Fitting a two-helix minibinder to a metal-dependent transcriptional regulator

This site posed the problem of covering a greasy patch of leucine, valine and phenylalanine side chains while accommodating the charged groups around it. The target was a metal-dependent transcriptional regulator from Halobacteria, and the binder was a 64-residue helical design.

Target: MSGAAQYLLAVYILDHRDDEPVRTSDVADTLDRSPGTVTETFQRLDADGLVEYEAYEGVTLTDAGRERATELHEAYVALSWFFRRVLELDDYEAEAMELAGLVSPDVAERLADTLLAETDAPSPADSESASEGSDEERR

Starting binder: MNKSKEERRKRLEFLKRIFIKVKKQVEELKKKNKNGGPDEEDKEFLFLLEILIKKLEKYIEKNA

The predicted pose of the binder on its target:
Amino acid sequence: MSGAAQYLLAVYILDHRDDEPVRTSDVADTLDRSPGTVTETFQRLDADGLVEYEAYEGVTLTDAGRERATELHEAYVALSWFFRRVLELDDYEAEAMELAGLVSPDVAERLADTLLAETDAPSPADSESASEGSDEERR
Amino acid sequence: MNKSKEERRKRLEFLKRIFIKVKKQVEELKKKNKNGGPDEEDKEFLFLLEILIKKLEKYIEKNA
Repeated sequence: MSGAAQYLLAVYILDHRDDEPVRTSDVADTLDRSPGTVTETFQRLDADGLVEYEAYEGVTLTDAGRERATELHEAYVALSWFFRRVLELDDYEAEAMELAGLVSPDVAERLADTLLAETDAPSPADSESASEGSDEERR
Repeated sequence: MNKSKEERRKRLEFLKRIFIKVKKQVEELKKKNKNGGPDEEDKEFLFLLEILIKKLEKYIEKNA
């Protein structure tokens, strides 16, 4: 699952320029993979109907591939944010790409909600703004 | 990112606290699984947390 997902996500990210097919060399550089491995993976994704692969020109997403890549990108953004802003990992993009195919976007977002709320939210500010409430009610 | 020595120490302490919270969450989800039928989101979250444990372990030990 995760191996093929990384390739779709990489194509999606690189395809943001919208000018031409994504080159296999650019994907290989992004994923730190050999060109032969990238080509073989795209041939499989082509057979699965997720990309259109043409030797010497590159790869484009099909409609099905784009639908899948959009979901992957949503998870990637959430994971990348957490890894970059919270953990300050140097390789946050690569780490997020590795995991994006393994969890849904909702689960990826749950990470920050669960781990930060208990660690970095000791603020009483909400209590101050809620002082209109309890025992001072007058008309 | 060239942080001061004190900022690196505070950063490492923060990551260790996150690591402890992740391990606690994993234990809680595993108890839920043993009691039967966690939903699919809990299974995915457990999987993500276990991966995060491994990444944090390596980072903390290499930067301690």

Nobody measured binding here; all structures and outcomes were computed predictions. Each round was compared with the reference, meaning the best design so far. Below, residues numbered up to 64 belong to the binder, and higher numbers to the target.

Round 1 put serine in place of Asn2, and the variant was predicted to bind about like the reference. Neither residue made steady target contact from the tip of helix 1.

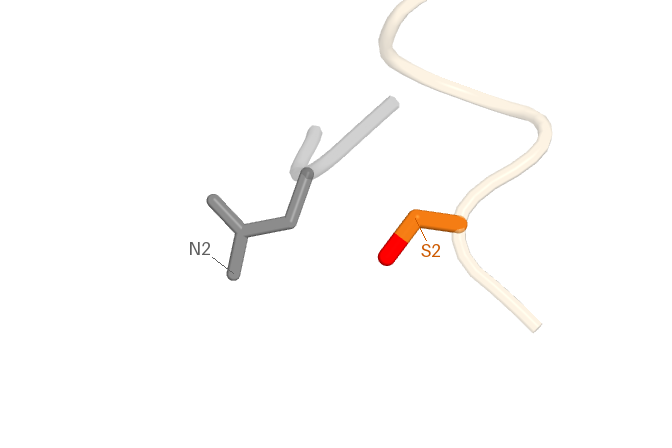
Serine in place of Asn2, old binder overlaid on the new pose, with no target residue in range; close-ups show old side chains gray, new ones orange and target residues blue. The close-ups each come from a single predicted structure, whose polar contacts are dashed; the discussion ignores those that don't recur across predictions.

In round 2, isoleucine in place of Lys21 weakened predicted binding. From helix 1, the lysine had lain against Leu115 and Glu118 and hydrogen-bonded to Thr119 and the Leu115 backbone. Isoleucine kept only the Glu118 contact, probably because it is shorter and has no side-chain donor. Lys21 stayed.

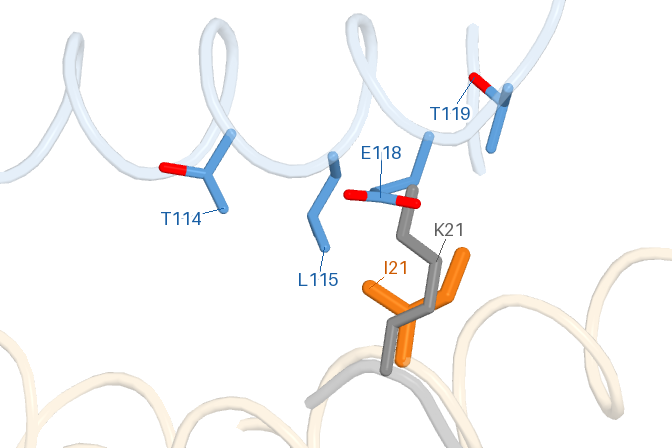
Isoleucine in place of Lys21, with target Thr114, Leu115, Glu118 and Thr119.

With lysine in place of Glu7 in round 3, computed affinity was similar. This helix 1 position had no lasting target contact with either charge, and the reference stood.

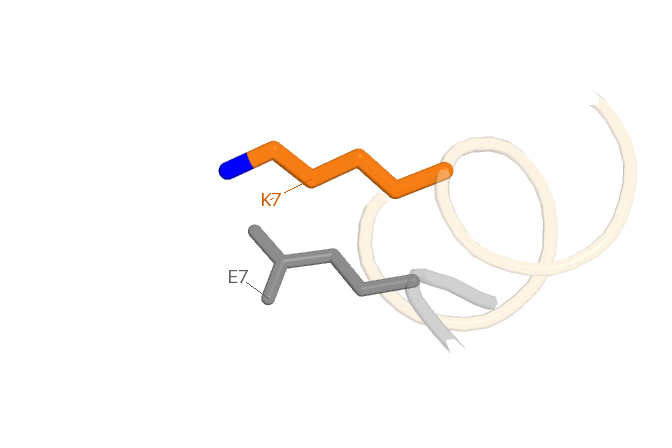
Lysine in place of Glu7, with no target residue close enough to draw.

Round 4 combined aspartate in place of Glu41 with threonine in place of Leu56, and the variant was predicted to bind far more loosely. On helix 2, Glu41 had touched Val107 near the like-charged Asp106, while Leu56 had rested on Leu87. No reliable pose emerged, so contacts could not apportion blame, and both mutations were dropped.

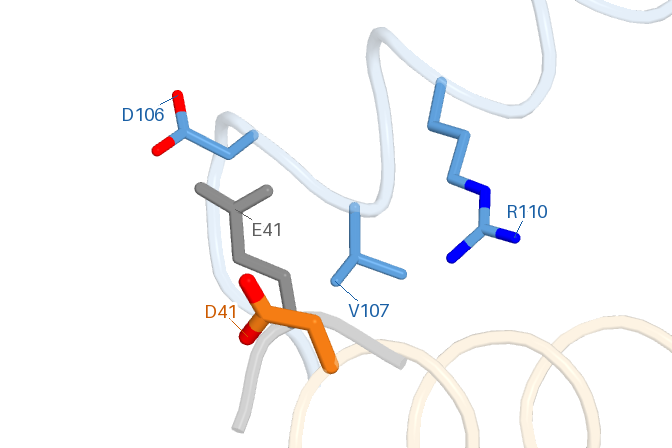
Aspartate in place of Glu41, with target Asp106, Val107 and Arg110.

Proline in place of Lys3, in round 5, left modelled binding essentially as it was. Neither residue engaged the target, and proline is often tolerated at the start of a helix. It was not kept.

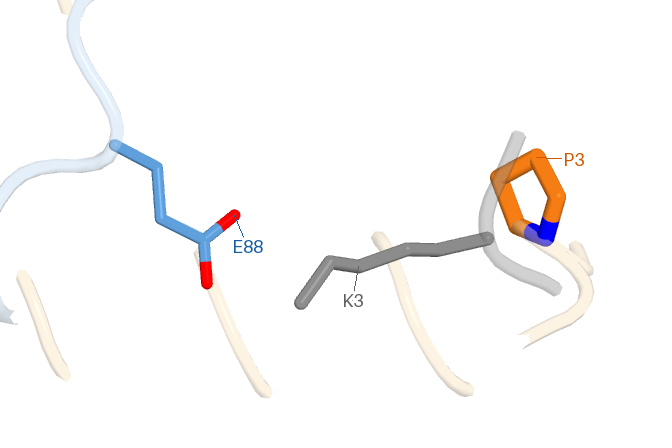
Proline in place of Lys3, with target Glu88.

For lysine in place of Arg17 in round 6, expected affinity matched the reference. Arginine had only grazed Thr119 from helix 1, and lysine made no steady contact. A new salt bridge from Lys21 to Asp120 brought no evident benefit, so Arg17 remained.

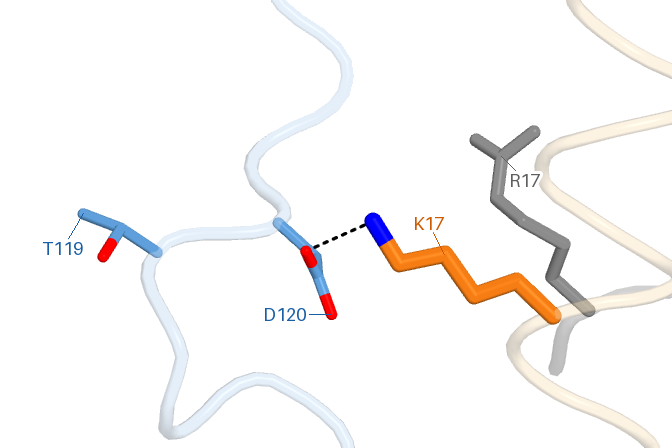
Lysine in place of Arg17, with target Thr119 and Asp120.

Round 7 placed tryptophan in place of Asp42 and was predicted to bind much more loosely. The aspartate, early in helix 2, had formed a salt bridge with Arg110. Trading that charge for a bulky ring was the likely problem, though the pose was too uncertain to tell. Asp42 stayed.

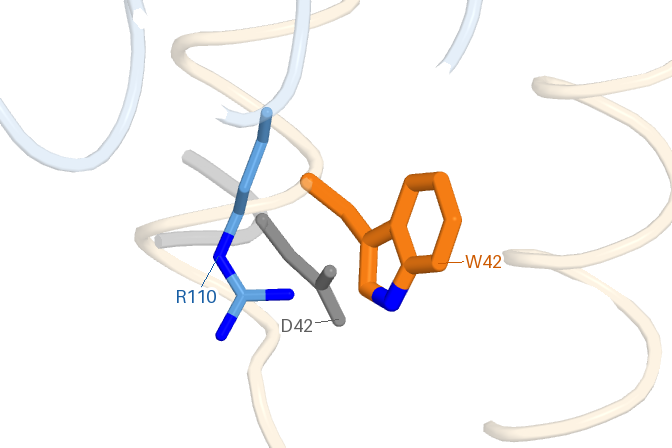
Tryptophan in place of Asp42, with target Arg110.

In round 8, histidine in place of Glu44 together with leucine in place of Tyr59 strengthened predicted binding. Glu44, on helix 2, had touched Val103 and Val107 and hydrogen-bonded to Ser104; histidine retained only Val107. Near the end of that helix, Tyr59 had contacted Leu89, whereas leucine reached Leu87 as well, although Leu15 lost its hold on Leu87. A better fit among leucines or the removal of a charge beside the valines could have helped, but neither was tested alone. Both mutations entered the new reference.

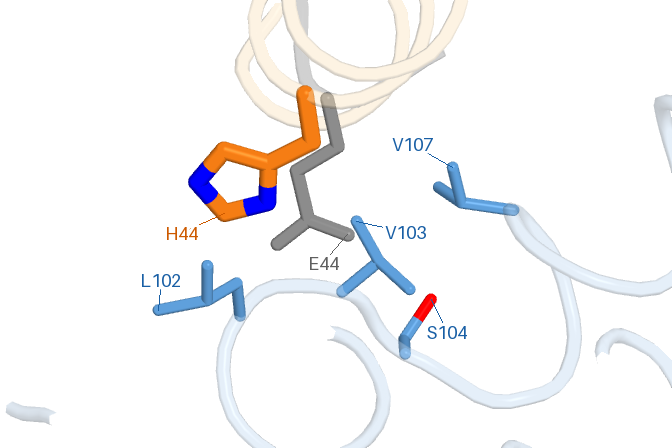
Histidine in place of Glu44, with target Leu102, Val103, Ser104 and Val107.

With aspartate in place of Glu7 and arginine in place of Leu49 in round 9, computed affinity was far lower, and the pair was discarded. No dependable pose was found. Glu7 had been clear of the target, while Leu49 on helix 2 had brushed Leu111. A charge beside the hydrophobic patch was the likelier culprit, though that was not isolated.

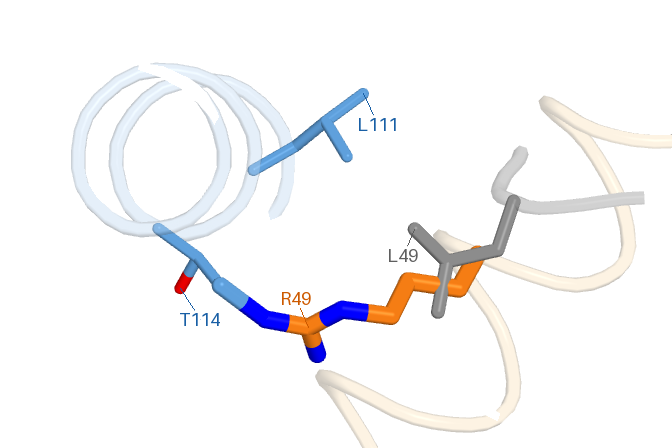
Arginine in place of Leu49, with target Leu111 and Thr114.

Round 10 paired lysine in place of Arg11 with arginine in place of Lys55, and the variant was predicted to bind more loosely. The salt bridges survived, from position 11 on helix 1 to Glu88 and from position 55 on helix 2 to Glu95. However, lysine lost Arg11's hydrogen bonds to the Val86 and Leu87 backbone, and Leu52 came off Leu87. Arginine's branched head can reach several carbonyls at once, which may explain the loss, but the mutations were not separated. Neither was kept.

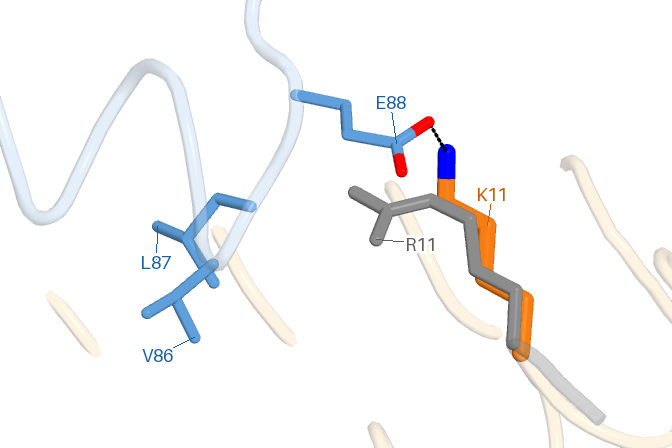
Lysine in place of Arg11, with target Val86, Leu87 and Glu88.

Threonine in place of Phe14, in round 11, greatly weakened modelled binding and was rejected. The helix 1 ring had covered Val86 and Leu116; threonine touched only Thr119. Leu52 and Leu56 also left Leu87, and Lys21 lost its backbone hydrogen bond. Despite some new contacts elsewhere, this suggested that the ring helped seat both helices.

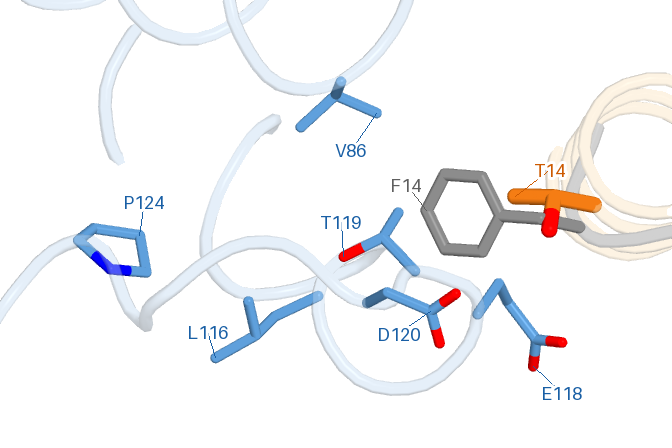
Threonine in place of Phe14, with target residues including Val86, Leu116 and Thr119.

For serine in place of Asn2 plus aspartate in place of Glu41 in round 12, predicted affinity was similar, and the reference stood. Ser2 again had no partner, while Asp41 kept Val107 and no longer sat close to Asp106. Aspartate was thus tolerable here, which cast suspicion on Thr56 or the combination in round 4.

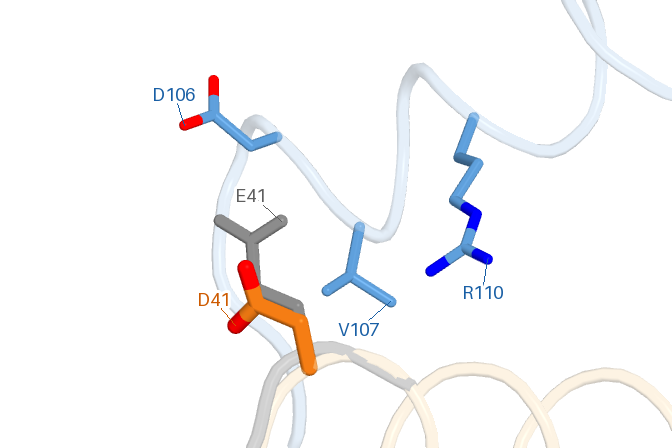
Aspartate in place of Glu41, with target Asp106, Val107 and Arg110.

Round 13 tried asparagine in place of His44, and the variant was predicted to bind more tightly. Histidine had touched only Val107. Asparagine added Val103 and hydrogen-bonded to the backbone of Leu102 and Ser104. Phe47 and Leu48 also reached Val103, and Glu41 paired with Arg110. A small neutral amide can both donate and accept hydrogen bonds, and it plausibly let helix 2 settle against this loop. This became the reference.

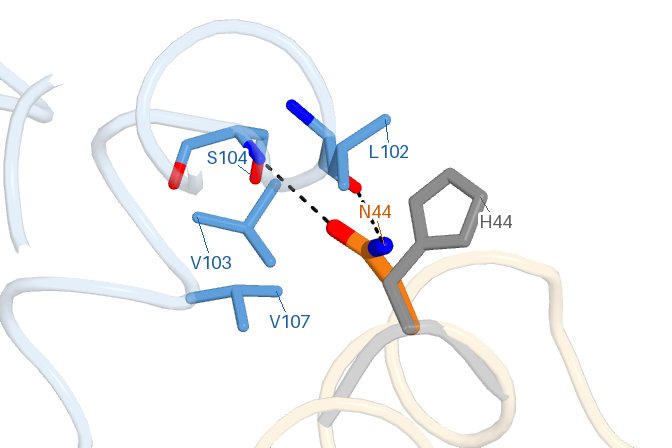
Asparagine in place of His44, with target Leu102, Val103, Ser104 and Val107.

In round 14, tyrosine in place of Ile18 sharply weakened predicted binding. Isoleucine, on helix 1, had only skimmed Leu115 and Leu116. Tyrosine pressed against Phe82 and Leu115, but Lys21 lost its packing against Leu115 and Phe45 left Thr114. The larger ring probably crowded the interface, and Ile18 stayed.

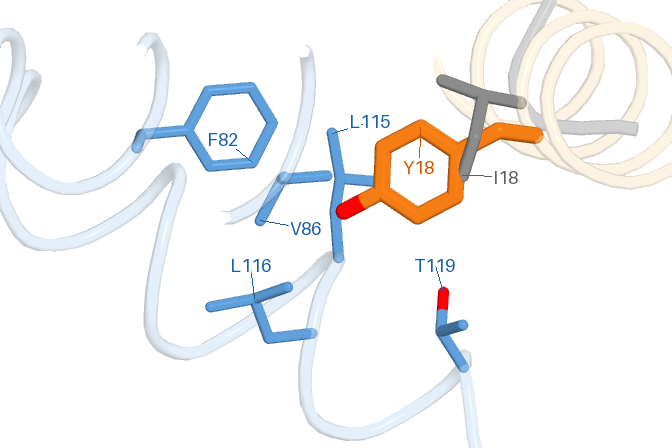
Tyrosine in place of Ile18, with target residues including Phe82, Leu115 and Leu116.

With lysine in place of Glu7 and threonine in place of Phe14 in round 15, computed affinity was lower, and both were dropped. Lys7 again made no steady contact. Thr14 gave up Val86, and Leu52 and Leu56 once more slipped off Leu87. The earlier single mutations pointed to the missing ring as the cause.

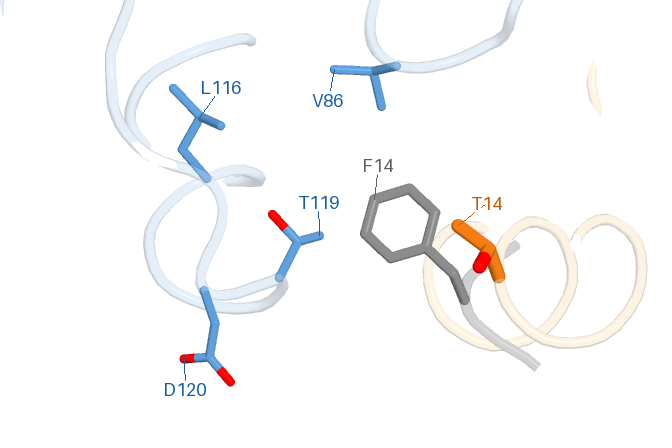
Threonine in place of Phe14, with target Val86, Leu116, Thr119 and Asp120.

Round 16 put alanine in place of Lys10, and the variant was expected to bind much like the reference. Neither side chain held the target from this helix 1 position, and a new contact between Phe14 and Pro122 made no clear difference. Lys10 remained.

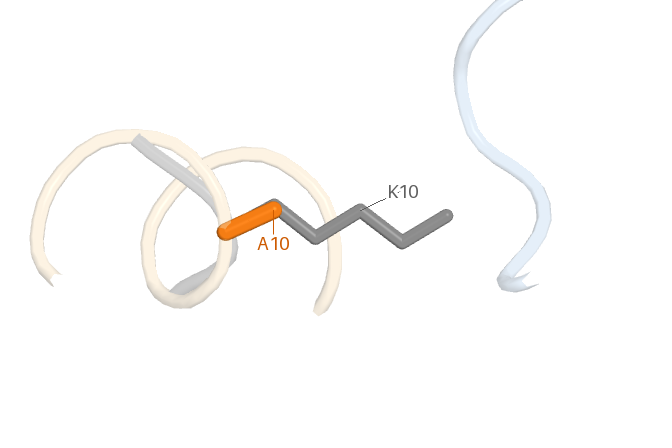
Alanine in place of Lys10, old binder overlaid on the new pose, with no target residue in range.

In round 17, threonine in place of Leu56 with glutamine in place of Leu59 left predicted binding about the same, so neither was adopted. Threonine still touched Leu87. Glutamine kept Leu89 and traded packing on Leu87 for hydrogen bonds to the Leu87 and Glu88 backbone. Elsewhere, Leu15 regained Leu87 and Leu52 reached Phe83. These gains may have offset the smaller side chain at 56. Each mutation from round 4 had now been tolerated in another setting, leaving that result unexplained.

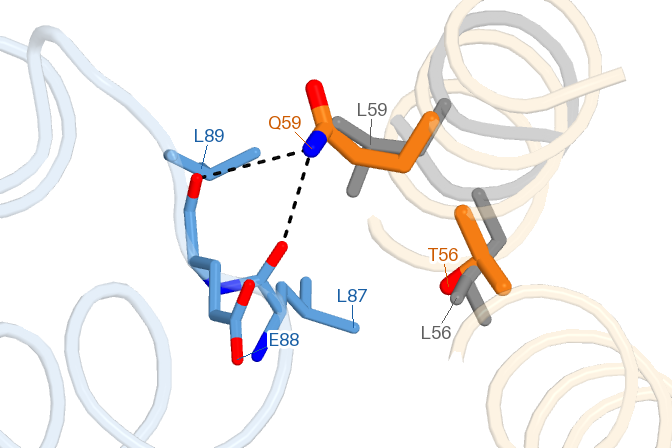
Threonine in place of Leu56 and glutamine in place of Leu59, old binder overlaid on the new pose, with target Leu87, Glu88 and Leu89.

For alanine in place of Phe47 and glycine in place of Lys55 in round 18, modelled affinity was far lower, with no trustworthy pose. Phe47, on helix 2, had covered Leu102 and Val103, and Lys55 had paired with Glu95. Losing either could have mattered, as could glycine's tendency to loosen a helix. Both were rejected.

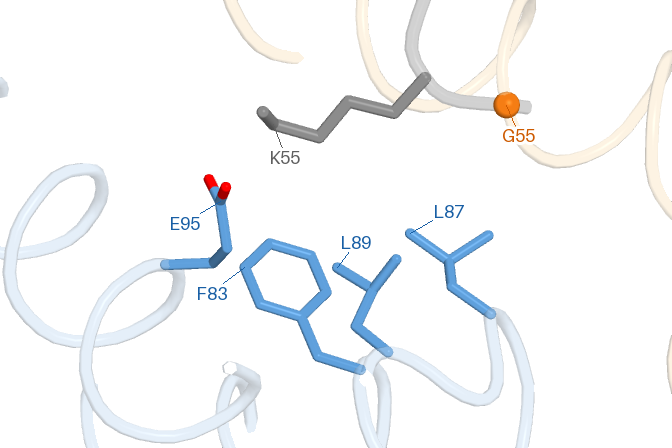
Glycine in place of Lys55, with target Phe83, Leu87, Leu89 and Glu95.

The best design was therefore the one from round 13, with asparagine in place of the original Glu44 and leucine in place of Tyr59. It was predicted to bind far better than the start, through a confidently modelled interface.

Final binder: MNKSKEERRKRLEFLKRIFIKVKKQVEELKKKNKNGGPDEEDKNFLFLLEILIKKLEKLIEKNA

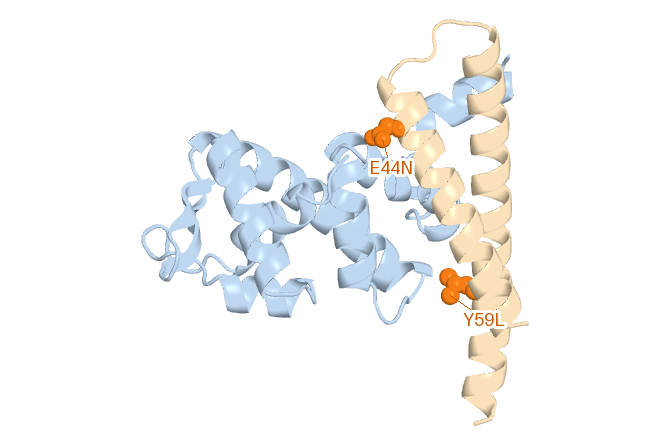
The final complex, target pale blue and binder pale orange, with side chains that differ from the start as orange spheres.

Overall, the predictions favored a hydrophobic center, with Phe14 on the target's Val86 and with Phe45, Phe47, Leu48, Ile51 and Leu52 covering the patch that included Leu79, Phe82, Leu87, Leu99, Leu102, Val103 and Leu111. Several of these binder residues were never varied, so their roles rested on contacts alone. Leucines at 56 and 59 suited the Leu87 end, although threonine and glutamine were tolerated together.

Around the rim, the predictions favored side chains that hydrogen-bond to the target's backbone: Arg11 at Val86 and Leu87, Lys21 at Leu115, and Asn44 at Leu102 and Ser104. Complementary charges completed the fit, with Asp42 facing Arg110, Arg11 facing Glu88 and Lys55 facing Glu95. The changes to avoid were a small polar residue at 14, a bulky ring at 18 or 42, isoleucine at 21, stripping 47 and 55 together, and probably a charge at 49. Single mutations at 2, 3, 7, 10 and 17 made little predicted difference.